Client: One aspartate stands out on this DUF306 domain-containing protein from Alphaproteobacteria: it sits in a strand, with a lysine and aromatic rings from my nanobody gathered around it.

The target is: MQATRGSIQFLGRLSGAGELACDGEPMGHATFEIDGFRARTGEVVGSGEIRMTPAELDRAFGRTNLTLTTDEGRVLAVRFSGKRHNASENAAHADITGDLPAAKHWRR

The starting nanobody is: QVQLVESGGGLVQAGGTLKLSCAASGSTDDIYKMAWYRQAPGKQRELVASIFSDGYALYADSVKGRFTISKDNAENTLYLRMNSLKPEDTAVYYCKAYTFLRLRSTSYWGQGTQVTVSS

Folding the sequences together gives this model.
Amino acid sequence: MQATRGSIQFLGRLSGAGELACDGEPMGHATFEIDGFRARTGEVVGSGEIRMTPAELDRAFGRTNLTLTTDEGRVLAVRFSGKRHNASENAAHADITGDLPAAKHWRR
Amino acid sequence: QVQLVESGGGLVQAGGTLKLSCAASGSTDDIYKMAWYRQAPGKQRELVASIFSDGYALYADSVKGRFTISKDNAENTLYLRMNSLKPEDTAVYYCKAYTFLRLRSTSYWGQGTQVTVSS
Repeated sequence: MQATRGSIQFLGRLSGAGELACDGEPMGHATFEIDGFRARTGEVVGSGEIRMTPAELDRAFGRTNLTLTTDEGRVLAVRFSGKRHNASENAAHADITGDLPAAKHWRR
Repeated sequence: QVQLVESGGGLVQAGGTLKLSCAASGSTDDIYKMAWYRQAPGKQRELVASIFSDGYALYADSVKGRFTISKDNAENTLYLRMNSLKPEDTAVYYCKAYTFLRLRSTSYWGQGTQVTVSS
């Protein structure tokens, strides 16, 4: 396995389902696929796709205090990034932090 | 910024083969993953296959064993070889690139190429 981005190490992927909330207010059920990275400072961070209904994504997009509680009990911080391609789409890209697996526990 | 240009779509008989290409240009050193998506009329855009910068590839169940994703890193070109094509593979196929830089991620889409599989 060979890293191609200098000091940032790709760790693997985390997928599953959970519930998205903003400041404790339910936003909806989500599925996700998150790519994990180890930053130069040693932090584990994620980048991935959050899938929800289009209406739920519209409510959540642009909010700053989003959390995703996975079915396995992880509490992740979610920040949607970029622009939505089409308002009818059921997926959006996000940066993920919070209770991600430790670097050695990721699976490809 | 990353620009993506797809090519290779067209009309093919069921059981046939096509090879799609996606040329990437711009800030390509930040790309850690590329993917093919497809969208049939009235349906959501769906993941077909993805490949990480280290060559690890993943496929949707509906295309496993029939489609092969690959990337030529020297040419920054993503490929999708589609064998045993079926009418249900008819869709616009989109290339997507994922970048990660300075703890920030984003992605870029191509404009798409039409694949039509006739029975």

Consultant: That is target Asp35, numbering each chain sequentially rather than by an antibody scheme. It meets binder Tyr32 and Lys33 in CDR1 and Phe52 in CDR2. All structures and outcomes here are predictions, with no measured affinities behind them. We compare each mutant with the best design so far, the reference.

Client: In CDR3, binder Ser105 hydrogen-bonds to target Ser47, His93 and Asp95, and through its backbone to Ser81 and Asp95. How would binding shift with Ser105Ala?

Consultant: It would probably weaken. The mutant has no reliable placement on the target. Alanine lacks the hydroxyl, which likely anchors the loop among these polar residues.

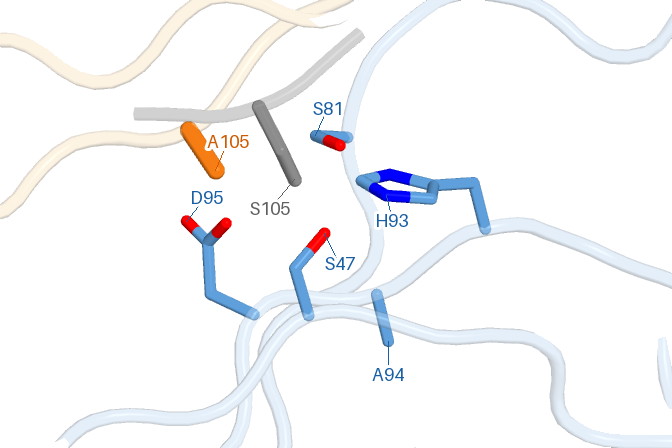
Ser105Ala near target Ser47, Ser81, His93 and Asp95, with the old side chain gray, the new one orange and target residues blue. Each close-up shows one of several predicted models, with close polar atoms joined by dashes; a bond that most other predictions lack is treated as absent in the text.

Client: Does combining Ile31Phe, Arg104Lys and Ser105Asn gain or lose affinity? Ile31 in CDR1 has no steady contact, while Arg104 in CDR3 lies against the like-charged target Arg79.

Consultant: It is predicted to lose affinity, and its position is uncertain. Asparagine may fit poorly in the serine's place, but any of the mutations could be responsible.

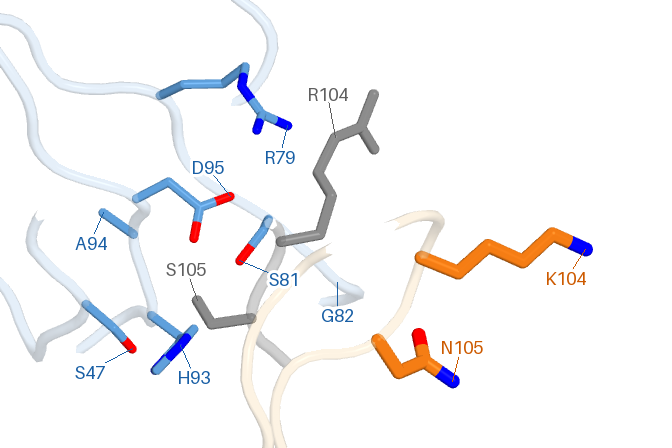
Ser105Asn and Arg104Lys overlaid on the reference pose, near target Ser47, Arg79, His93 and Asp95.

Client: Binder Asp54 in CDR2 touches target Met1 and forms a salt bridge with Arg108. Will Asp54Ser engage the target more strongly?

Consultant: No, less strongly, by the prediction. No convincing complex emerges. Serine is polar but neutral, so the lost charge pairing is a plausible cause.

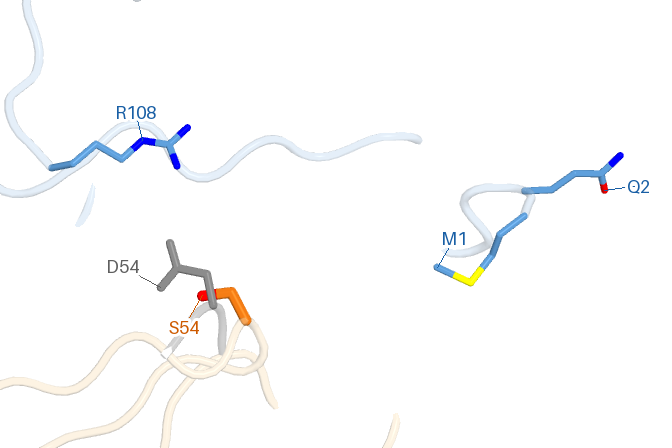
Asp54Ser with target Met1, Gln2 and Arg108.

Client: Predict the direction for Thr99Pro, Arg104Tyr and Ser105Glu together. Thr99 in CDR3 has no steady partner, Arg104 meets target Arg79, and Ser105 holds its hydrogen bonds.

Consultant: Downward; affinity likely drops, and the pose is unresolved. Glutamate would bring negative charge near target Asp95, and proline could distort the loop, but their effects cannot be separated.

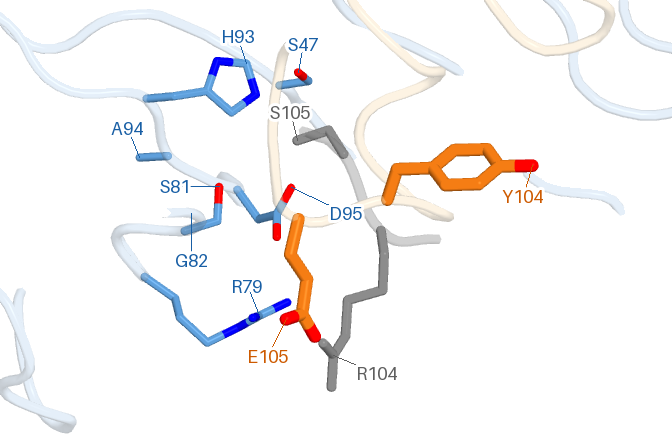
Ser105Glu and Arg104Tyr overlaid on the reference pose, near target Ser47, Arg79, His93 and Asp95.

Client: Back at binder Asp54, paired with target Arg108, what would Asp54Arg do to binding?

Consultant: It would likely weaken it, again without a dependable pose. Arginine would face another positive charge. Since neutral serine also does worse, the aspartate itself seems useful.

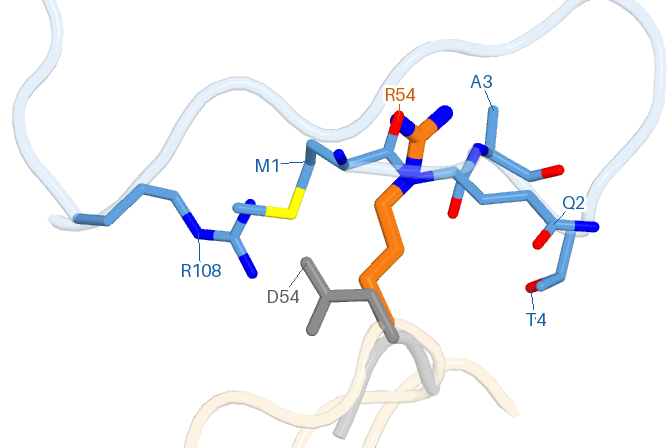
Asp54Arg overlaid on the reference pose, near target Met1 through Thr4 and Arg108.

Client: Binder Ser107, late in CDR3, makes no steady target contact. Is Ser107Leu a gain or a loss?

Consultant: A large predicted gain, and this mutant becomes the reference. Leu107 rests against target His93, and binder Tyr98 now meets that ring too. Leucine probably supplies nonpolar surface that serine is too small and polar to offer, helping to cover the histidine.

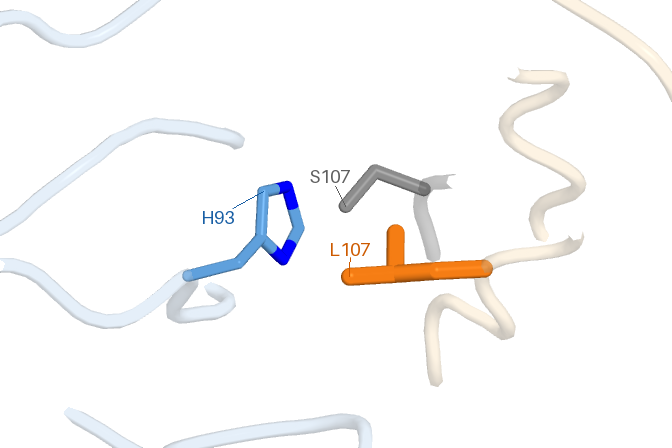
Ser107Leu with target His93.

Client: In this reference, binder Ser105 bonds to target Asp95 through both side chain and backbone. Will Ser105Pro give a stronger grip?

Consultant: No, a far weaker one is expected, with no trustworthy placement. Proline has neither a hydroxyl nor a backbone NH to donate to Asp95, and it restricts the loop's shape.

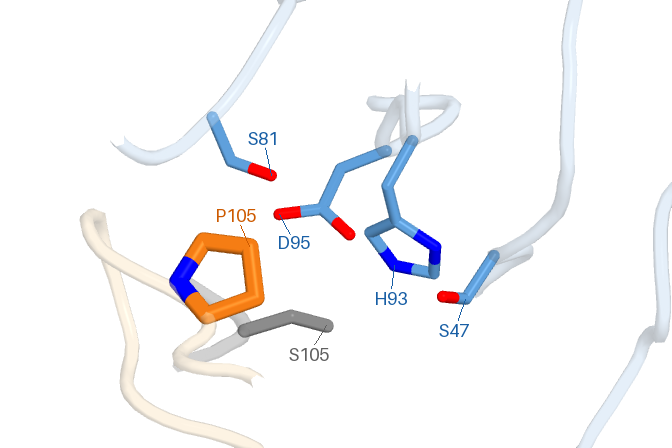
Ser105Pro with target Ser47, Ser81, His93 and Asp95.

Client: Which way does affinity move with Tyr56Asp, Leu58Asn and Leu103Arg? In CDR2, Tyr56 lies against target Phe10 and Arg108, and Leu58 grazes Arg13. In CDR3, Leu103 brushes Glu43, Val45 and Asp95.

Consultant: Upward; affinity likely rises, and all three carry into the new reference. Asp56 keeps the Phe10 contact and forms a salt bridge with Arg108, while Asn58 still only grazes Arg13. Arg103 pairs with Glu43 and makes a backbone hydrogen bond to Arg79. Matching charges may explain the gain, though this mutant alone cannot apportion it.

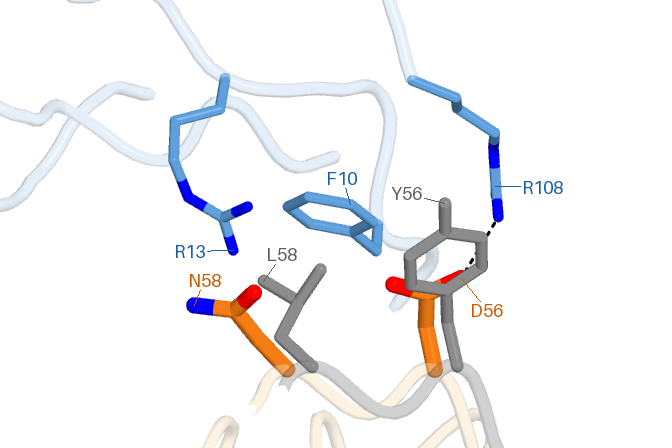
Tyr56Asp and Leu58Asn with target Phe10, Arg13 and Arg108.

Client: Binder Phe100 in CDR3 covers target Phe37, Ala39 and Val45. How would binding respond to Phe100Leu?

Consultant: It would probably not shift, so the reference keeps phenylalanine. Leucine loses Ala39 but retains Phe37 and Val45, suggesting that this patch needs hydrophobic bulk more than aromaticity.

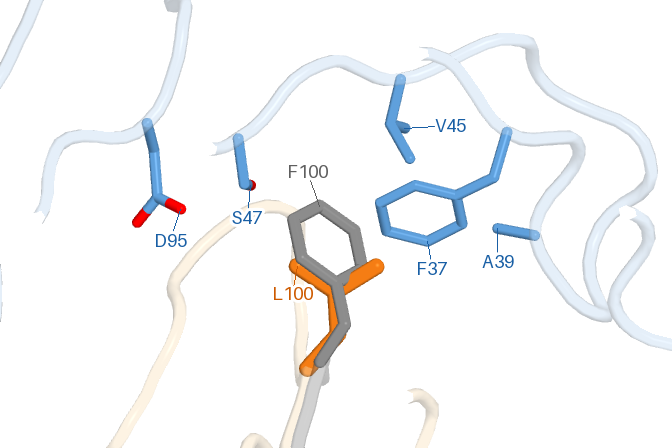
Phe100Leu with target Phe37, Ala39 and Val45.

Client: Binder Arg103 reaches target Glu43 and Arg79. Does reverting it alone, Arg103Leu, gain or lose affinity?

Consultant: It loses affinity in the model. Leucine gives up both interactions and only skims Val45 and Asp95. Binder Asp30 gains a salt bridge to target Arg40, and Ser105 bonds to Ser81 and His93, evidently without compensating. This isolates arginine as useful at 103, perhaps for its reach and charge.

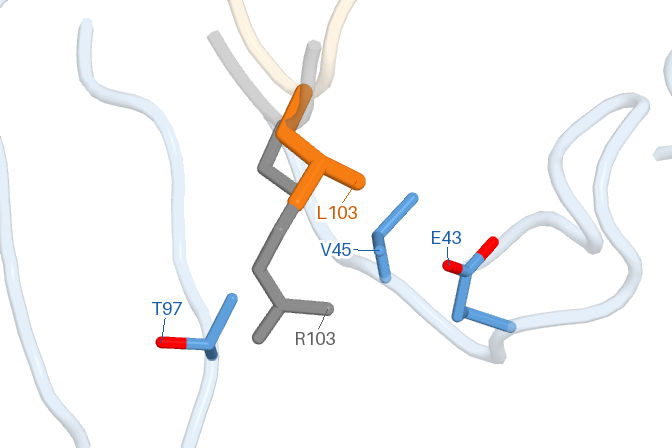
Arg103Leu with target Glu43, Val45 and Thr97.

Client: Will Asp56Tyr, Arg103Lys and Arg104Lys together bind more strongly? At present, Asp56 meets target Phe10 and Arg108, Arg103 pairs with Glu43, and both arginines contact Arg79.

Consultant: No, less strongly, as modelled. Tyr56 touches Phe10 and Arg108 without the salt bridge. Lys103 merely brushes Glu43 and Asp95, and Lys104 only Asp95. The Asp30–Arg40 and Ser105–Ser81 links appear, but binder Phe52 leaves target Phe37. The lost salt bridges may matter, and lysine does not reproduce arginine's contacts here despite sharing its charge.

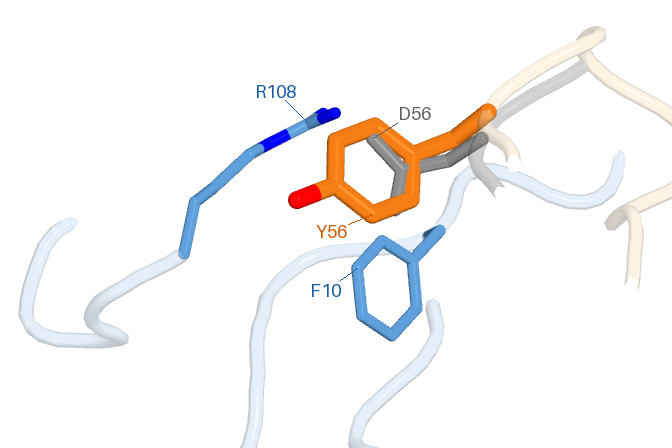
Asp56Tyr with target Phe10 and Arg108.

Client: Binder Tyr32 sits against target Ile8 and Phe37. Predict the direction for Tyr32His.

Consultant: Downward; affinity likely falls. Histidine touches the same residues, so the contacts alone do not explain it. Its smaller, more polar ring may cover that hydrophobic surface less well.

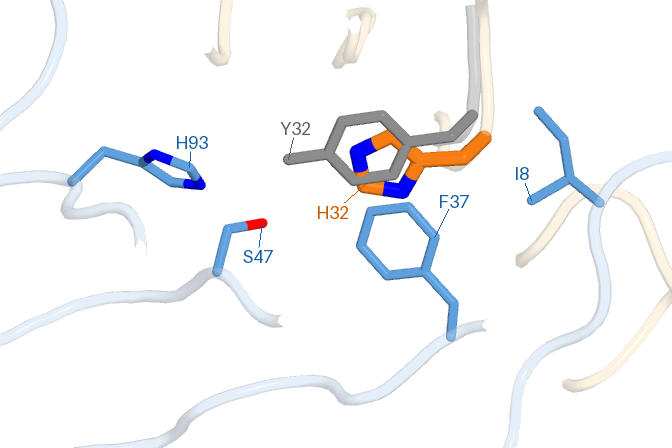
Tyr32His with target Ile8, Phe37, Ser47 and His93.

Client: Binder Tyr98 in CDR3 leans on target His93. How would binding change with Tyr98Arg?

Consultant: It would likely weaken sharply. Arg98 keeps the His93 contact and even forms a salt bridge with target Asp35, but binder Lys33 now lies near the like-charged target Arg13. Crowded positive charge, or the loss of the aromatic ring, may outweigh the new pairing.

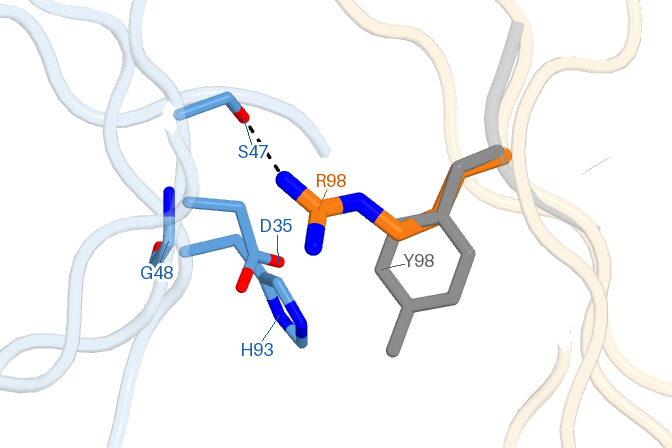
Tyr98Arg with target Asp35, Ser47 and His93.

Client: Binder Ile31 just grazes target Ile8. Does Ile31Leu gain or lose affinity?

Consultant: It is predicted to gain, and becomes the reference. Leu31 only brushes Ile8 and Arg40, while binder Gln44, in the framework, picks up contacts with target Glu89 and Asn90, including a hydrogen bond to the latter's backbone. Local contacts explain little; the nanobody may simply seat differently.

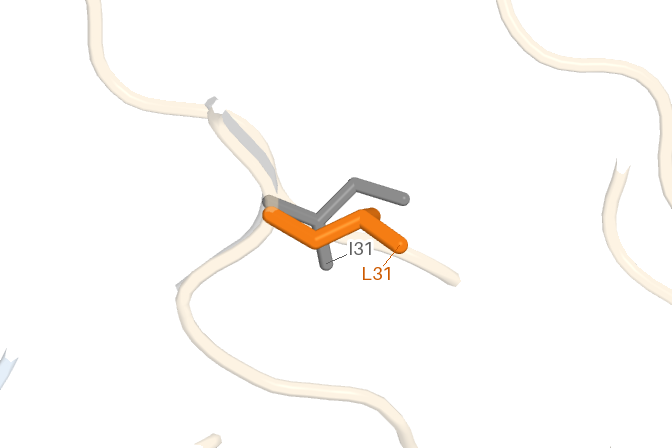
Ile31Leu, with no target residue close enough to be drawn.

Client: Binder Lys33 pairs with target Asp35. In CDR2, Phe52 contacts Phe10, Asp35 and Phe37, and Ser53 touches Ile8. Will Lys33His, Phe52Leu and Ser53Phe together strengthen binding?

Consultant: No, the prediction is far weaker binding, with no clear docking position. The mutant gives up a dependable positive charge, removes a central ring and adds bulk beside Ile8. Any of these could contribute.

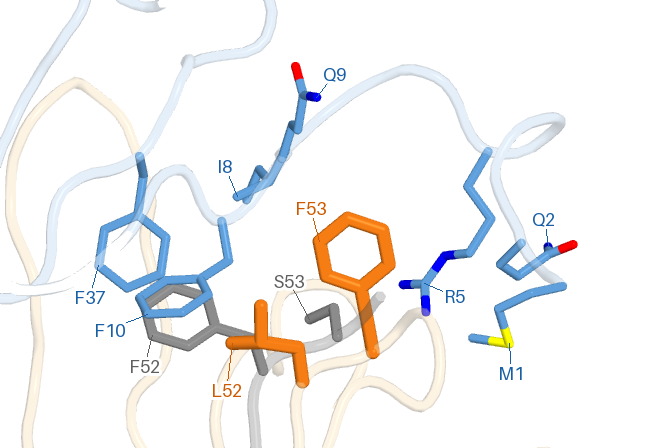
Phe52Leu and Ser53Phe with target Ile8, Gln9, Phe10 and Phe37.

Client: Returning to binder Tyr98, against target His93, which direction does Tyr98Phe take affinity?

Consultant: Neither; affinity is likely unchanged, and tyrosine stays. Phenylalanine keeps the His93 contact. Set beside the arginine mutant, this suggests that the ring matters and the hydroxyl is dispensable.

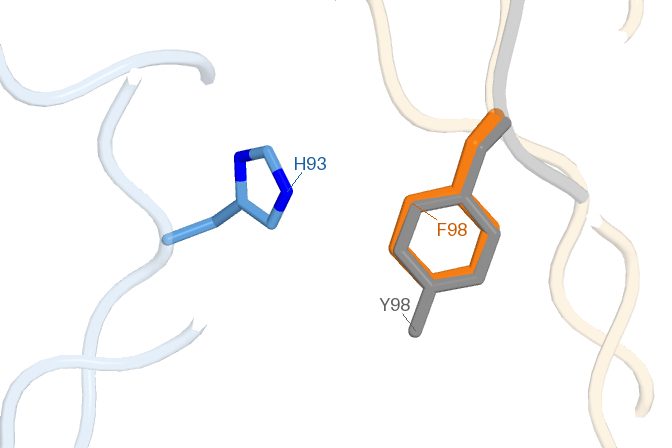
Tyr98Phe with target His93.

Client: How would binding shift with Tyr32Gln, Tyr98Phe and Phe100Leu? Tyr32 touches target Ile8 and Phe37 and now hydrogen-bonds to Ser47. Tyr98 meets His93, and Phe100 covers Phe37 and Val45.

Consultant: It would probably weaken greatly. Gln32 retains Ile8 and Phe37 but loses the Ser47 bond. Phe98 spreads onto Phe37 and Ser47, and Leu100 trades Val45 for Ile8 and Ser47. Binder Asp29, Ser53 and Asp54 lose their links to target Arg40, Ile8 and Phe10, respectively, and gains such as Asp54 pairing with Arg108 do not make up for it. Tyr32Gln is the main suspect, since the others look neutral singly, though they could interact.

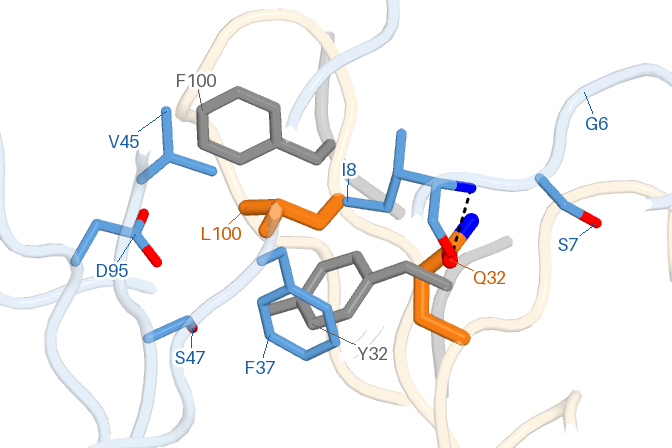
Phe100Leu and Tyr32Gln with target Ile8, Phe37, Val45 and Ser47.

Client: And is Tyr32Gln with Tyr98Phe and Arg104Gln a gain or a loss? Tyr32 and Tyr98 start from those same contacts, and Arg104 lies against target Arg79.

Consultant: A large predicted loss, and the nanobody shifts position. Gln32 keeps only Ile8, Phe98 moves from His93 to Phe37, and Gln104 leaves Arg79 and skims Asp95. The same Asp29, Ser53 and Asp54 links disappear, despite new ones such as binder Arg45 bonding to target His85. Removing the like-charge pair brings no rescue, and the shared Tyr32Gln again looks the likeliest cause, though it is never isolated.

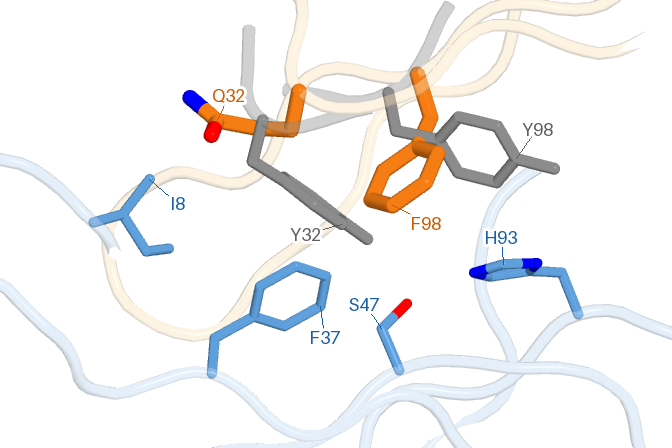
Tyr32Gln and Tyr98Phe with target Ile8, Phe37, Ser47 and His93.

Client: Which design comes out best overall?

Consultant: The one carrying Ile31Leu, Tyr56Asp, Leu58Asn, Leu103Arg and Ser107Leu. Its predicted binding is far better than the start's, and its modelled interface is confident.

Its sequence is: QVQLVESGGGLVQAGGTLKLSCAASGSTDDLYKMAWYRQAPGKQRELVASIFSDGDANYADSVKGRFTISKDNAENTLYLRMNSLKPEDTAVYYCKAYTFLRRRSTLYWGQGTQVTVSS

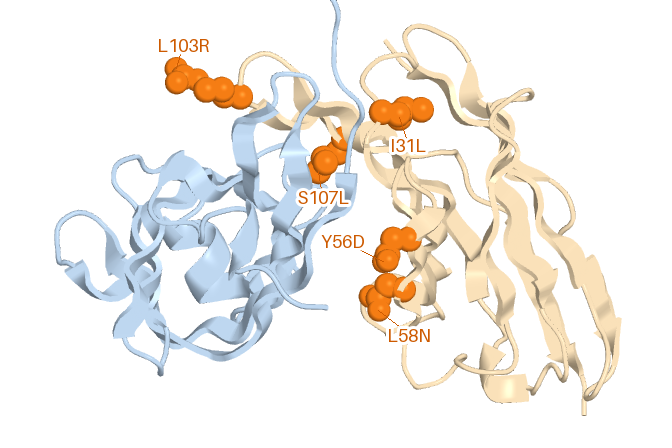
The final complex, with the target pale blue, the binder pale orange and side chains that differ from the start as orange spheres.

Client: What does this target want from a binder?

Consultant: The predictions favor hydrophobic cover over its strands. Target Ile8, Phe10, Phe37 and Val45 are met by binder Tyr32, Phe52 and a bulky nonpolar residue at 100, either phenylalanine or leucine. Target His93 is best served by an aromatic ring at 98 and leucine at 107, the source of the largest predicted step.

Around that core, they favor specific polar partners: Ser105 for target Asp95, Lys33 for Asp35, and Asp56 for Arg108, although the latter two are never changed alone. Asp54 is worth keeping, and ends up beside target Gln9 and bonded to the Phe10 backbone. Arginine is preferred at 103, though the final model retains its backbone bond to target Arg79 without the Glu43 salt bridge. Leucine is favored at 31 for unclear reasons.

They argue against replacing Ser105 or Asp54, putting a smaller polar residue at 32, or placing arginine at 98. A new salt bridge is not enough if the predicted fit around it suffers.